# Reshaping a minibinder against a glyoxalase-family protein

The target was a glyoxalase/fosfomycin resistance/dioxygenase domain-containing protein from Betaproteobacteria, possibly represented here by a single domain.

Target sequence: MPQISPYLSFDGDCAEAMRFYERVLGGKLVALMTYGEGPPELQATVPVAFHGRVLHACLDLDGQTLMASDTAGEACGGPYEGQKGVSLALTYPTVSDAQRVFQALSEHGKVVMPMQRTFWAETFGMAVDQYGTSWLINGGAMS

The binder was a helical minibinder of 67 residues.

Starting design: SLAEENRRTLRRLARSLRRLARGFRNKDSMEAFLKHVVGIVRRAYGDTPEFREFEREIARIIRENRQ

Predicted structure:
Amino acid sequence: MPQISPYLSFDGDCAEAMRFYERVLGGKLVALMTYGEGPPELQATVPVAFHGRVLHACLDLDGQTLMASDTAGEACGGPYEGQKGVSLALTYPTVSDAQRVFQALSEHGKVVMPMQRTFWAETFGMAVDQYGTSWLINGGAMS
Amino acid sequence: SLAEENRRTLRRLARSLRRLARGFRNKDSMEAFLKHVVGIVRRAYGDTPEFREFEREIARIIRENRQ
Repeated sequence: MPQISPYLSFDGDCAEAMRFYERVLGGKLVALMTYGEGPPELQATVPVAFHGRVLHACLDLDGQTLMASDTAGEACGGPYEGQKGVSLALTYPTVSDAQRVFQALSEHGKVVMPMQRTFWAETFGMAVDQYGTSWLINGGAMS
Repeated sequence: SLAEENRRTLRRLARSLRRLARGFRNKDSMEAFLKHVVGIVRRAYGDTPEFREFEREIARIIRENRQ
């Protein structure tokens, strides 16, 4: 059985985004390294202005990992075009946790679908957060 | 020559990355980090013999730290 781990790309705000996810999701940020903190030979591959950009970040969510970095610009073959065609789904046992997290992720972002009852969950919503990550939030078991 | 200078530079980088890799507690994070770095180096140095030597060394580092 393969493991799957999301790897997000940002355009300079990876550190802010990952610390935000640590606060909202309750995990532990176990790695956060910028180009300026890395080996000099690696620093030399990017402009000095990018040395504050995140080379690698990892948020541990109870044994699951959410990883990310900032794009190195032209090093990735073109301009950053945002995150497209992917959403991260969160499932909470309780409605209250799901609603709290939805509110936090959607604040200063975009509500795509407000939290509402569906046939599969007591509450469900869809949002794009302020850093451009798309979320699906499920709360409560249908009984 | 440029090729020898690049080879020396990439050997130094690989040694630094080996030290960093030992500090990772999460093996999946360590592997993703090193693969990301390989991608950056490939972009900067091209698919050259010195890059391929570097790539093989990173593969060894990943293997050793996962065993």

The site on the target combined strands carrying Leu55, His56, Cys58 and Met67 with a loop and helix running from Pro39 to Thr45. The binder's first helix lay against the target's Pro39 and Glu41, while its second reached across the strands.

All structures and binding changes came from a computer model's assessment of each variant, and none was measured. Each step made one or more replacements in the current lead, the best design up to then, and was compared with it.

## Polar contacts along the two helices

With R12D/D28E/R43W, the binder was expected to bind much less tightly. Its Arg12 had formed a salt bridge with the target's Glu41, and its Arg43 had hydrogen-bonded to the backbone of the target's Ala75. The variant could not be placed reliably. An aspartate facing Glu41 may have been repelled, although the three replacements could not be judged separately.

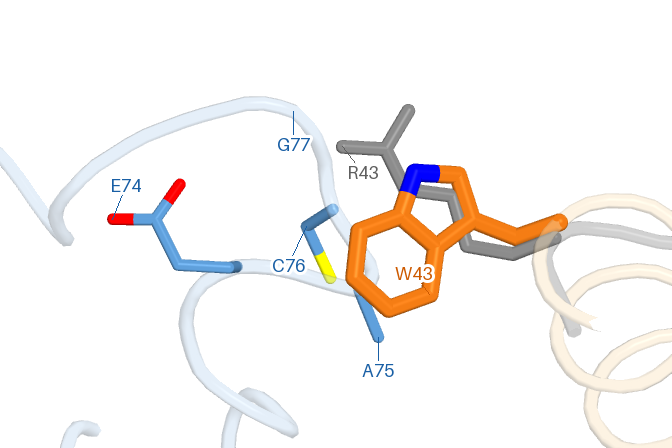
R43W, laid onto the earlier design's pose near target Glu74, Ala75 and Cys76, with the old side chain gray, the new one orange and target residues blue. These views use one predicted model apiece and draw its polar contacts as dashes; a bond that most other predictions lack is treated as absent in the text.

D28K/S29L/Y45S greatly weakened predicted binding, leaving the binder's position uncertain. Its Asp28 and Tyr45 had only grazed the target, but its Ser29 had hydrogen-bonded to target His56 and rested against Cys58. Leucine is larger and has no hydroxyl, which made S29L a plausible cause.

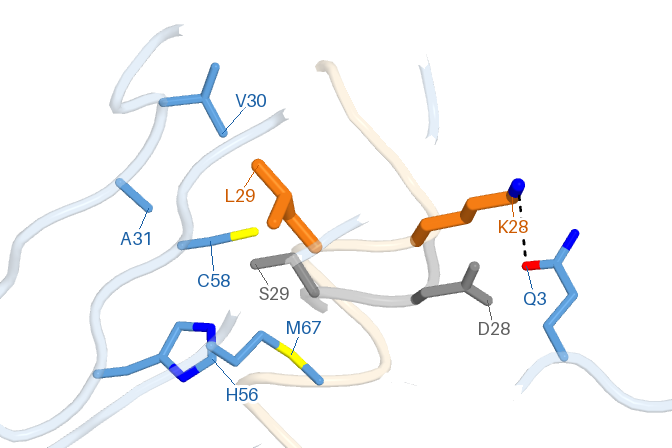
S29L and D28K with target Gln3, His56, Cys58 and Met67.

The next step examined T9H/D28I/V37L. Predicted binding was diminished, and no dependable arrangement emerged. The binder's Thr9 had leaned on target Glu41, and its Val37 on target Leu42. Both became larger, so crowding was one possible explanation.

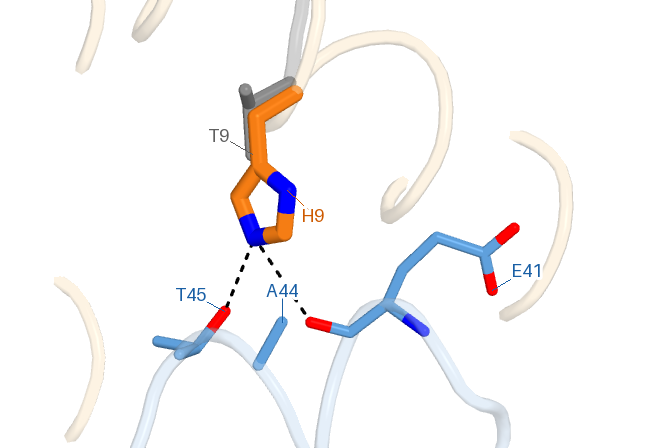
T9H beside target Glu41, Ala44 and Thr45.

## Around the target's Pro39 and His56

With S16F, the binder was expected to bind far less tightly. Its small Ser16 had sat directly against target Pro39. The variant had no trustworthy placement, and since this replacement came alone, the likely reading was that an aromatic ring did not fit there.

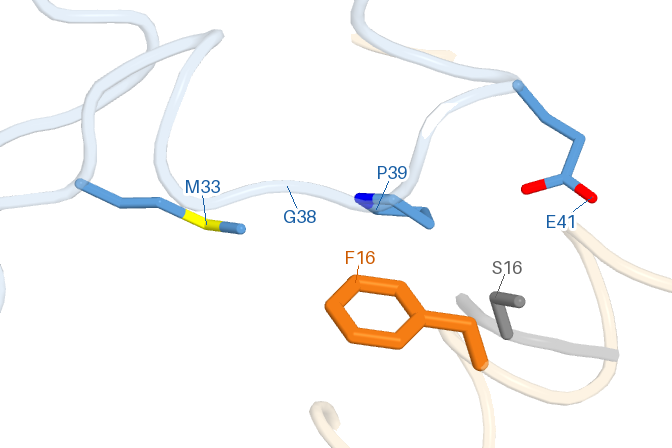
S16F near target Met33, Pro39 and Glu41.

L17V/S29T/R43G weakened binding in the prediction and left the complex poorly defined. The binder's Leu17 had been marginal to the interface. Threonine kept a hydroxyl at binder position 29 but added a methyl group near target His56, while glycine removed the side chain that had lain on target Ala75. Any of these could have contributed.

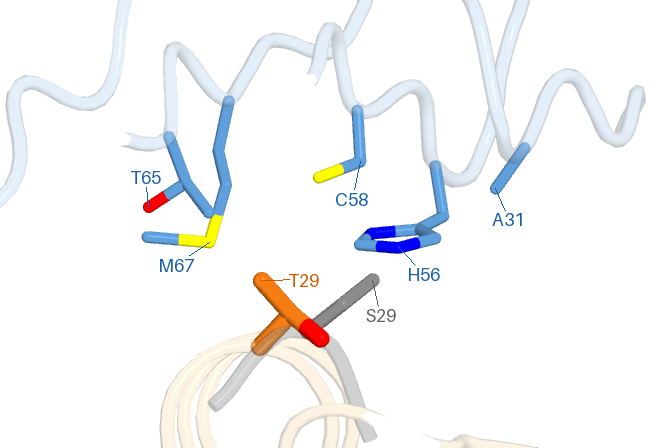
S29T with target His56, Cys58 and Met67.

S16H/S29L/R43L was examined next. Modelled binding was sharply diminished, with no reliable geometry to inspect. The binder again carried a ring where a serine had met target Pro39, consistent with limited room there. It also gave up the polar side chains that had faced target His56 and Ala75.

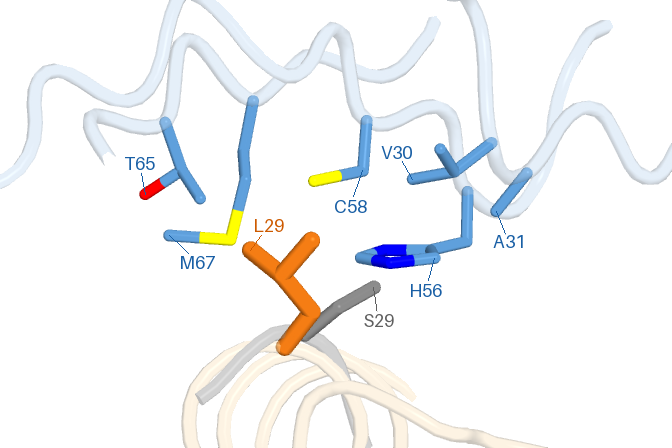
S29L, laid onto the earlier design's pose, near target His56 and Cys58.

With R12H/L17V/F33Q, the binder was expected to bind much more weakly. Its Phe33 had nestled against target Met33, Leu55 and His56, a largely nonpolar patch that would poorly suit glutamine's amide. Histidine was also unlikely to preserve the salt bridge to target Glu41. The new contacts could not be established.

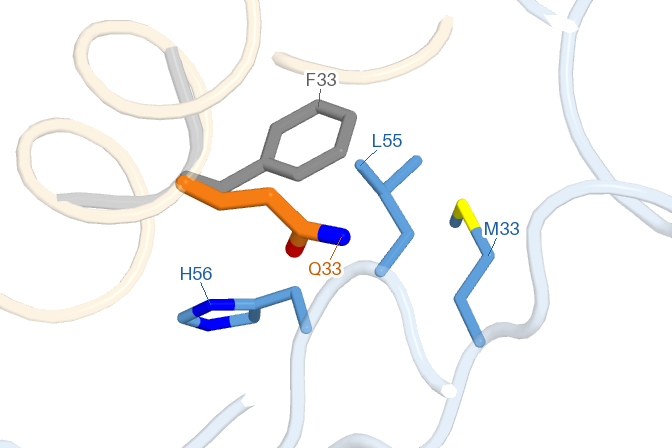
F33Q, laid onto the earlier design's pose, with target Met33, Leu55 and His56.

T9V/L13Q/F33Y strongly weakened predicted binding, and the binder found no convincing position. Glutamine put a polar group where its Leu13 had covered target Pro39 and Glu41, and tyrosine added a hydroxyl near target Leu55. Burying polar groups without partners is costly, which may have mattered here.

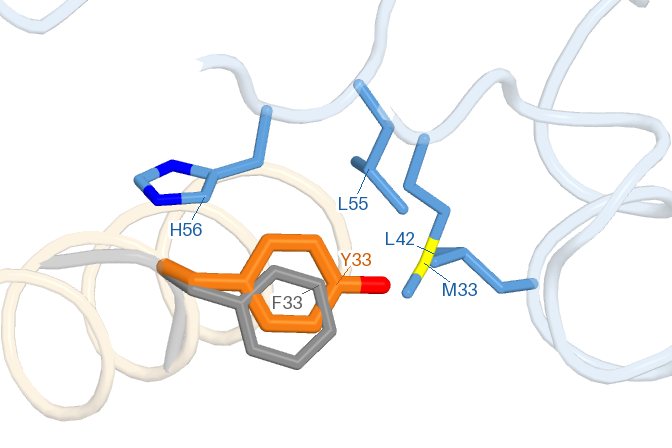
F33Y, laid onto the earlier design's pose, among target Met33, Leu42, Leu55 and His56.

## The packing face and its edges

This step examined R12Q/F24L/I40L. Predicted binding was diminished. The binder's Gln12 still touched target Glu41, but without a salt bridge. Its Leu24 only brushed target Ala31, whereas Phe24 had rested on target His56. Its Leu40 kept the contacts of Ile40 with target Tyr35 and Leu42, so the first two replacements were the likelier causes.

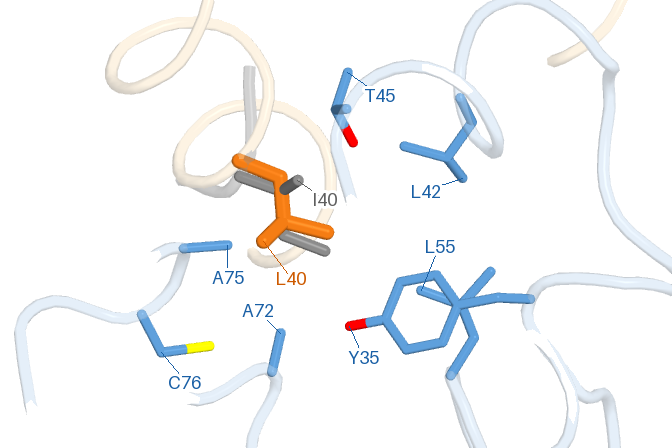
I40L with target Tyr35, Leu42 and Thr45.

With A32F, the binder was expected to bind about as tightly as before. Its Ala32 had lain against target Met67, and phenylalanine did the same without gaining another partner. The position apparently had room for a ring but little use for one, and the replacement was not kept.

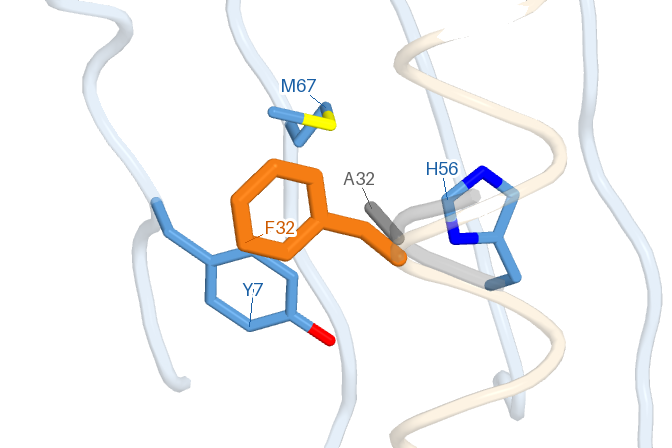
A32F near target Tyr7, His56 and Met67.

S29F/A32V/R43I greatly weakened predicted binding, and the variant could not be positioned with confidence. Since binder position 32 had accepted phenylalanine, the size of valine seemed an unlikely problem. More suspect were a ring in place of the serine beside target His56 and the loss of the arginine beside target Ala75.

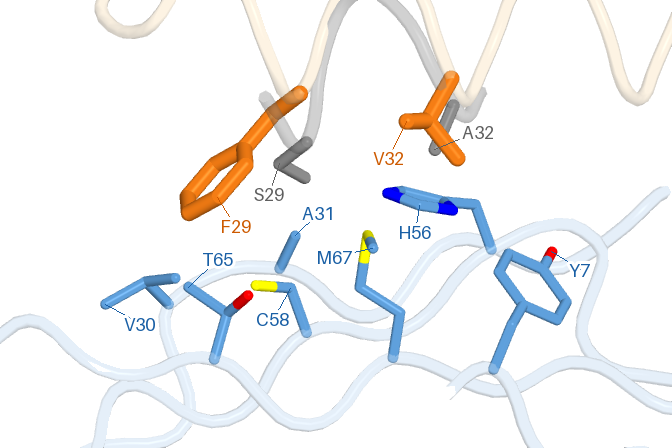
S29F and A32V with target His56, Cys58 and Met67.

Next came L13G/L20M/R43K. Computed binding was heavily diminished, and the new contacts were uncertain. The binder's Leu13 and Leu20 had both pressed on target Pro39. Methionine and lysine were conservative replacements, but glycine removed a packing side chain and tends to loosen helices, making L13G a reasonable suspect.

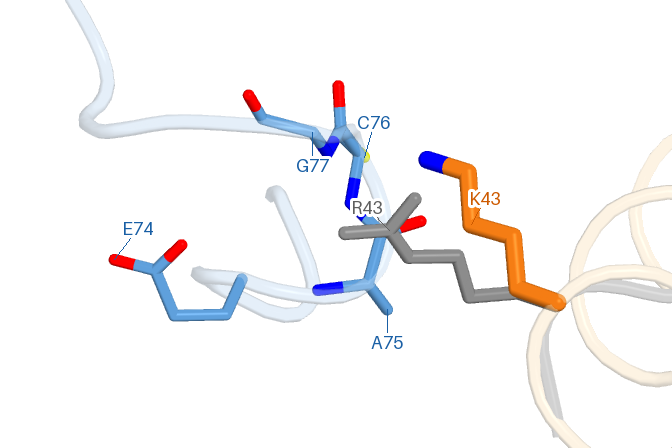
R43K, laid onto the earlier design's pose, near target Glu74, Ala75 and Cys76.

With F33S, the binder was expected to bind far less tightly, and it no longer had a well-defined placement. Serine was too small to cover target Met33, Leu55 and His56 as the ring had. This single replacement showed the importance of the binder's Phe33 in the model, probably as a nonpolar anchor.

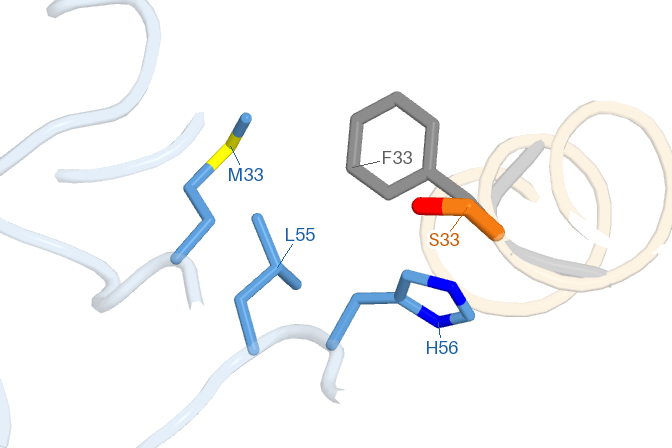
F33S, laid onto the earlier design's pose, with target Met33, Leu55 and His56.

## The target's strands and adjoining loops

H36K improved predicted binding. The binder's His36 had touched target Leu55 and hydrogen-bonded to its backbone. Lysine gave up that bond but still lay along Leu55, and it formed a hydrogen bond with target Ser69. Its long, flexible chain probably let it combine nonpolar packing with a polar contact farther away. This variant became the current lead.

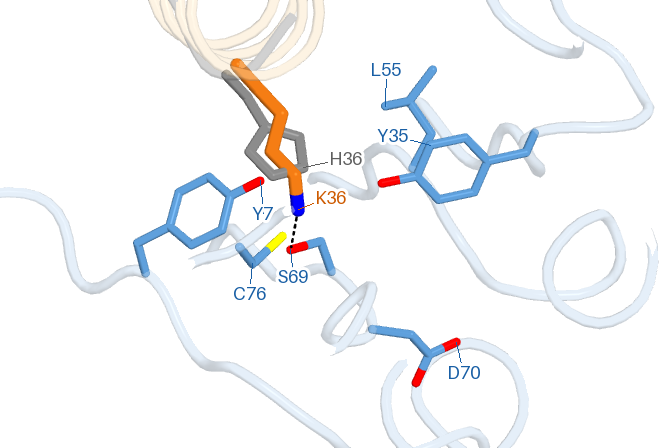
H36K with target Leu55, Ser69 and Asp70.

The following step examined R12Q/N26S/F33Y. Predicted binding was greatly diminished, and no reliable complex resulted. The binder's Asn26 had made only glancing contacts. The variant, however, lacked the arginine that had paired with target Glu41 and again carried a hydroxyl on the ring facing target Leu55. Their shares of the loss could not be separated.

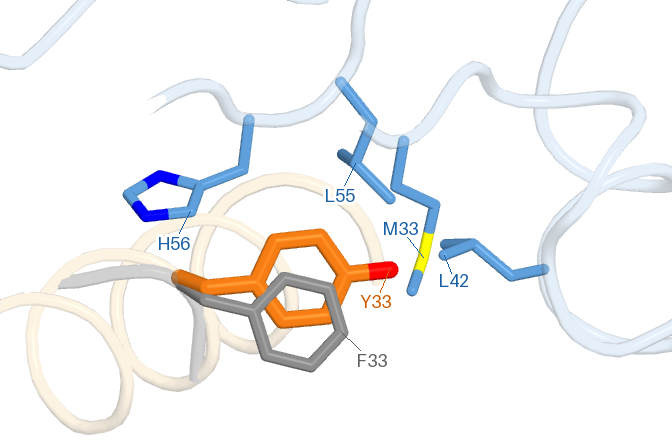
F33Y, laid onto the earlier design's pose, near target Met33, Leu55 and His56.

With N26I/D28R/G39R, the binder was expected to bind more tightly. Its Asn26 had skimmed target Val30, Asp60 and Thr65, and isoleucine settled against all three. Its Asp28 had scarcely reached target Gln3 and Met67, whereas arginine lay against Gln3 and Thr65 and hydrogen-bonded to Ser5, Thr65 and the Gly63 backbone. Arginine's length and multiple hydrogen-bond donors plausibly suited this polar patch.

Binder position 39 made no lasting contact before or after, and the binder's Ile40 lost touch with target Leu42. No replacement could be credited alone, and all three were carried into the new lead.

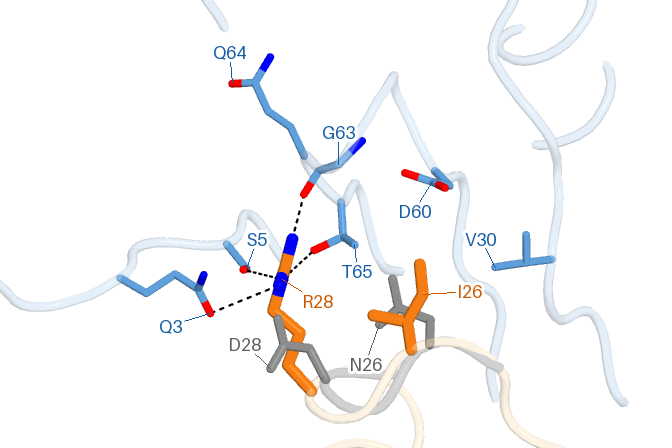
D28R and N26I with target Gln3, Ser5, Val30, Asp60, Gly63 and Thr65.

## The binder's other surfaces and second helix

L2E/M30A/K35A improved binding in the prediction. None of these binder positions held a steady contact with the target, before or after. The binder's Ile40 regained its contact with target Leu42, but the contacts did not clearly explain the gain. This variant became the current lead.

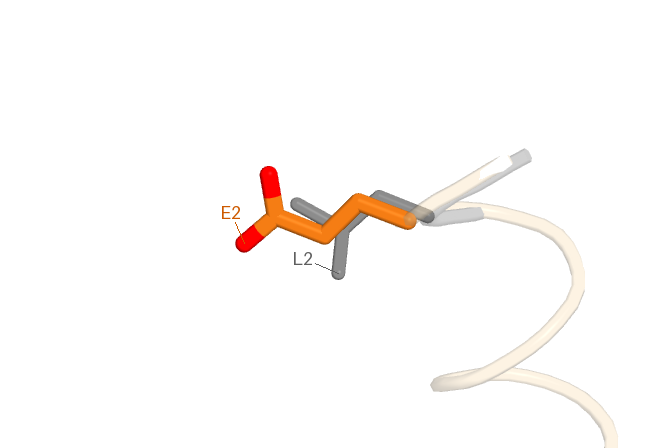
L2E, with no target residue close enough to be drawn.

P49E was then examined. Predicted binding was essentially unaffected. The position lay in the binder's third helix, where neither proline nor glutamate engaged the target, so the lead stayed as it was.

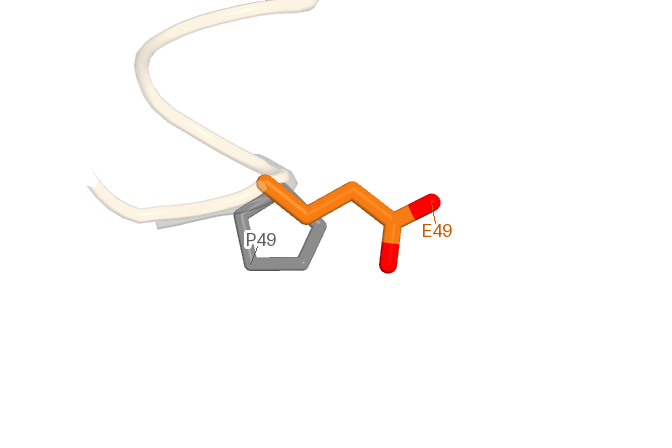
P49E, with no target residue near enough to appear.

With K36R, the binder was expected to bind about as tightly as the current lead. By then its Lys36 hydrogen-bonded to target Ser69 and the Asp70 backbone and formed a salt bridge with Glu74. Arginine kept those hydrogen bonds, added others to target Tyr35 and the Leu55 backbone, and lay against Leu55 and Ser69. However, the salt bridge disappeared, as did the contact between binder Ile40 and target Leu42. Gains and losses apparently balanced, and lysine was retained.

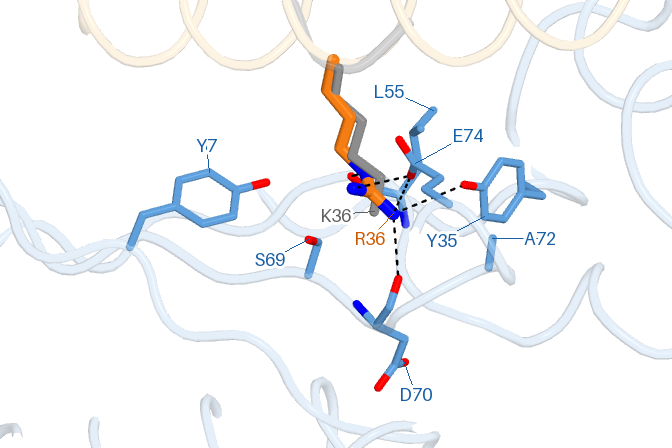
K36R with target Tyr35, Leu55, Ser69, Asp70 and Glu74.

## The resulting interface

The best design carried L2E/N26I/D28R/M30A/K35A/H36K/G39R. It was predicted to bind far better than the starting design, with a confidently modelled interface.

Final design: SEAEENRRTLRRLARSLRRLARGFRIKRSAEAFLAKVVRIVRRAYGDTPEFREFEREIARIIRENRQ

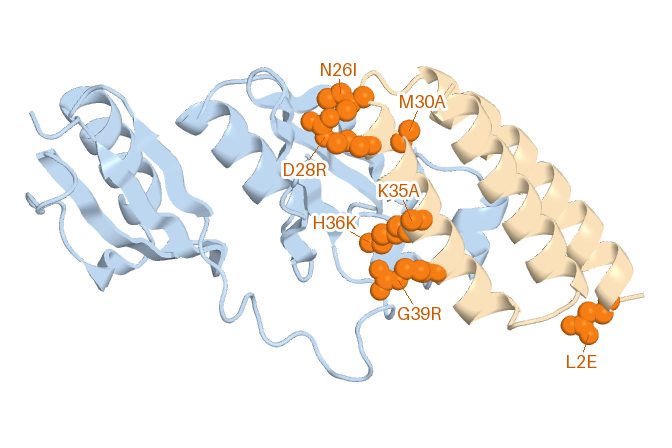
The whole final complex, with the target pale blue, the binder pale orange and side chains that differ from the start as orange spheres.

The predictions favored phenylalanine at binder position 33, against target Met33, Leu55 and His56, and a small serine at binder position 16, against target Pro39. They also favored a long, positive side chain, lysine or arginine, at binder position 36, reaching target Ser69 and Asp70. Isoleucine at binder position 26 and arginine at 28, introduced together, extended the interface around target Thr65.

Other preferences rested only on combined replacements. These supported keeping the binder's Arg12 opposite target Glu41, its Leu13 and Leu20 on Pro39, its Phe24 and Ser29 at His56, and its Val37 and Ile40 against Leu42. The same held for the binder's Arg43, which ended up hydrogen-bonded to the backbone of target Ala72 and Gly73.

The predictions argued against rings at binder position 16 and small or polar side chains at 33, and more tentatively against enlarging the binder's Ser29 or removing the charge of its Arg12. Extra bulk at binder position 32 was tolerated but brought no predicted gain.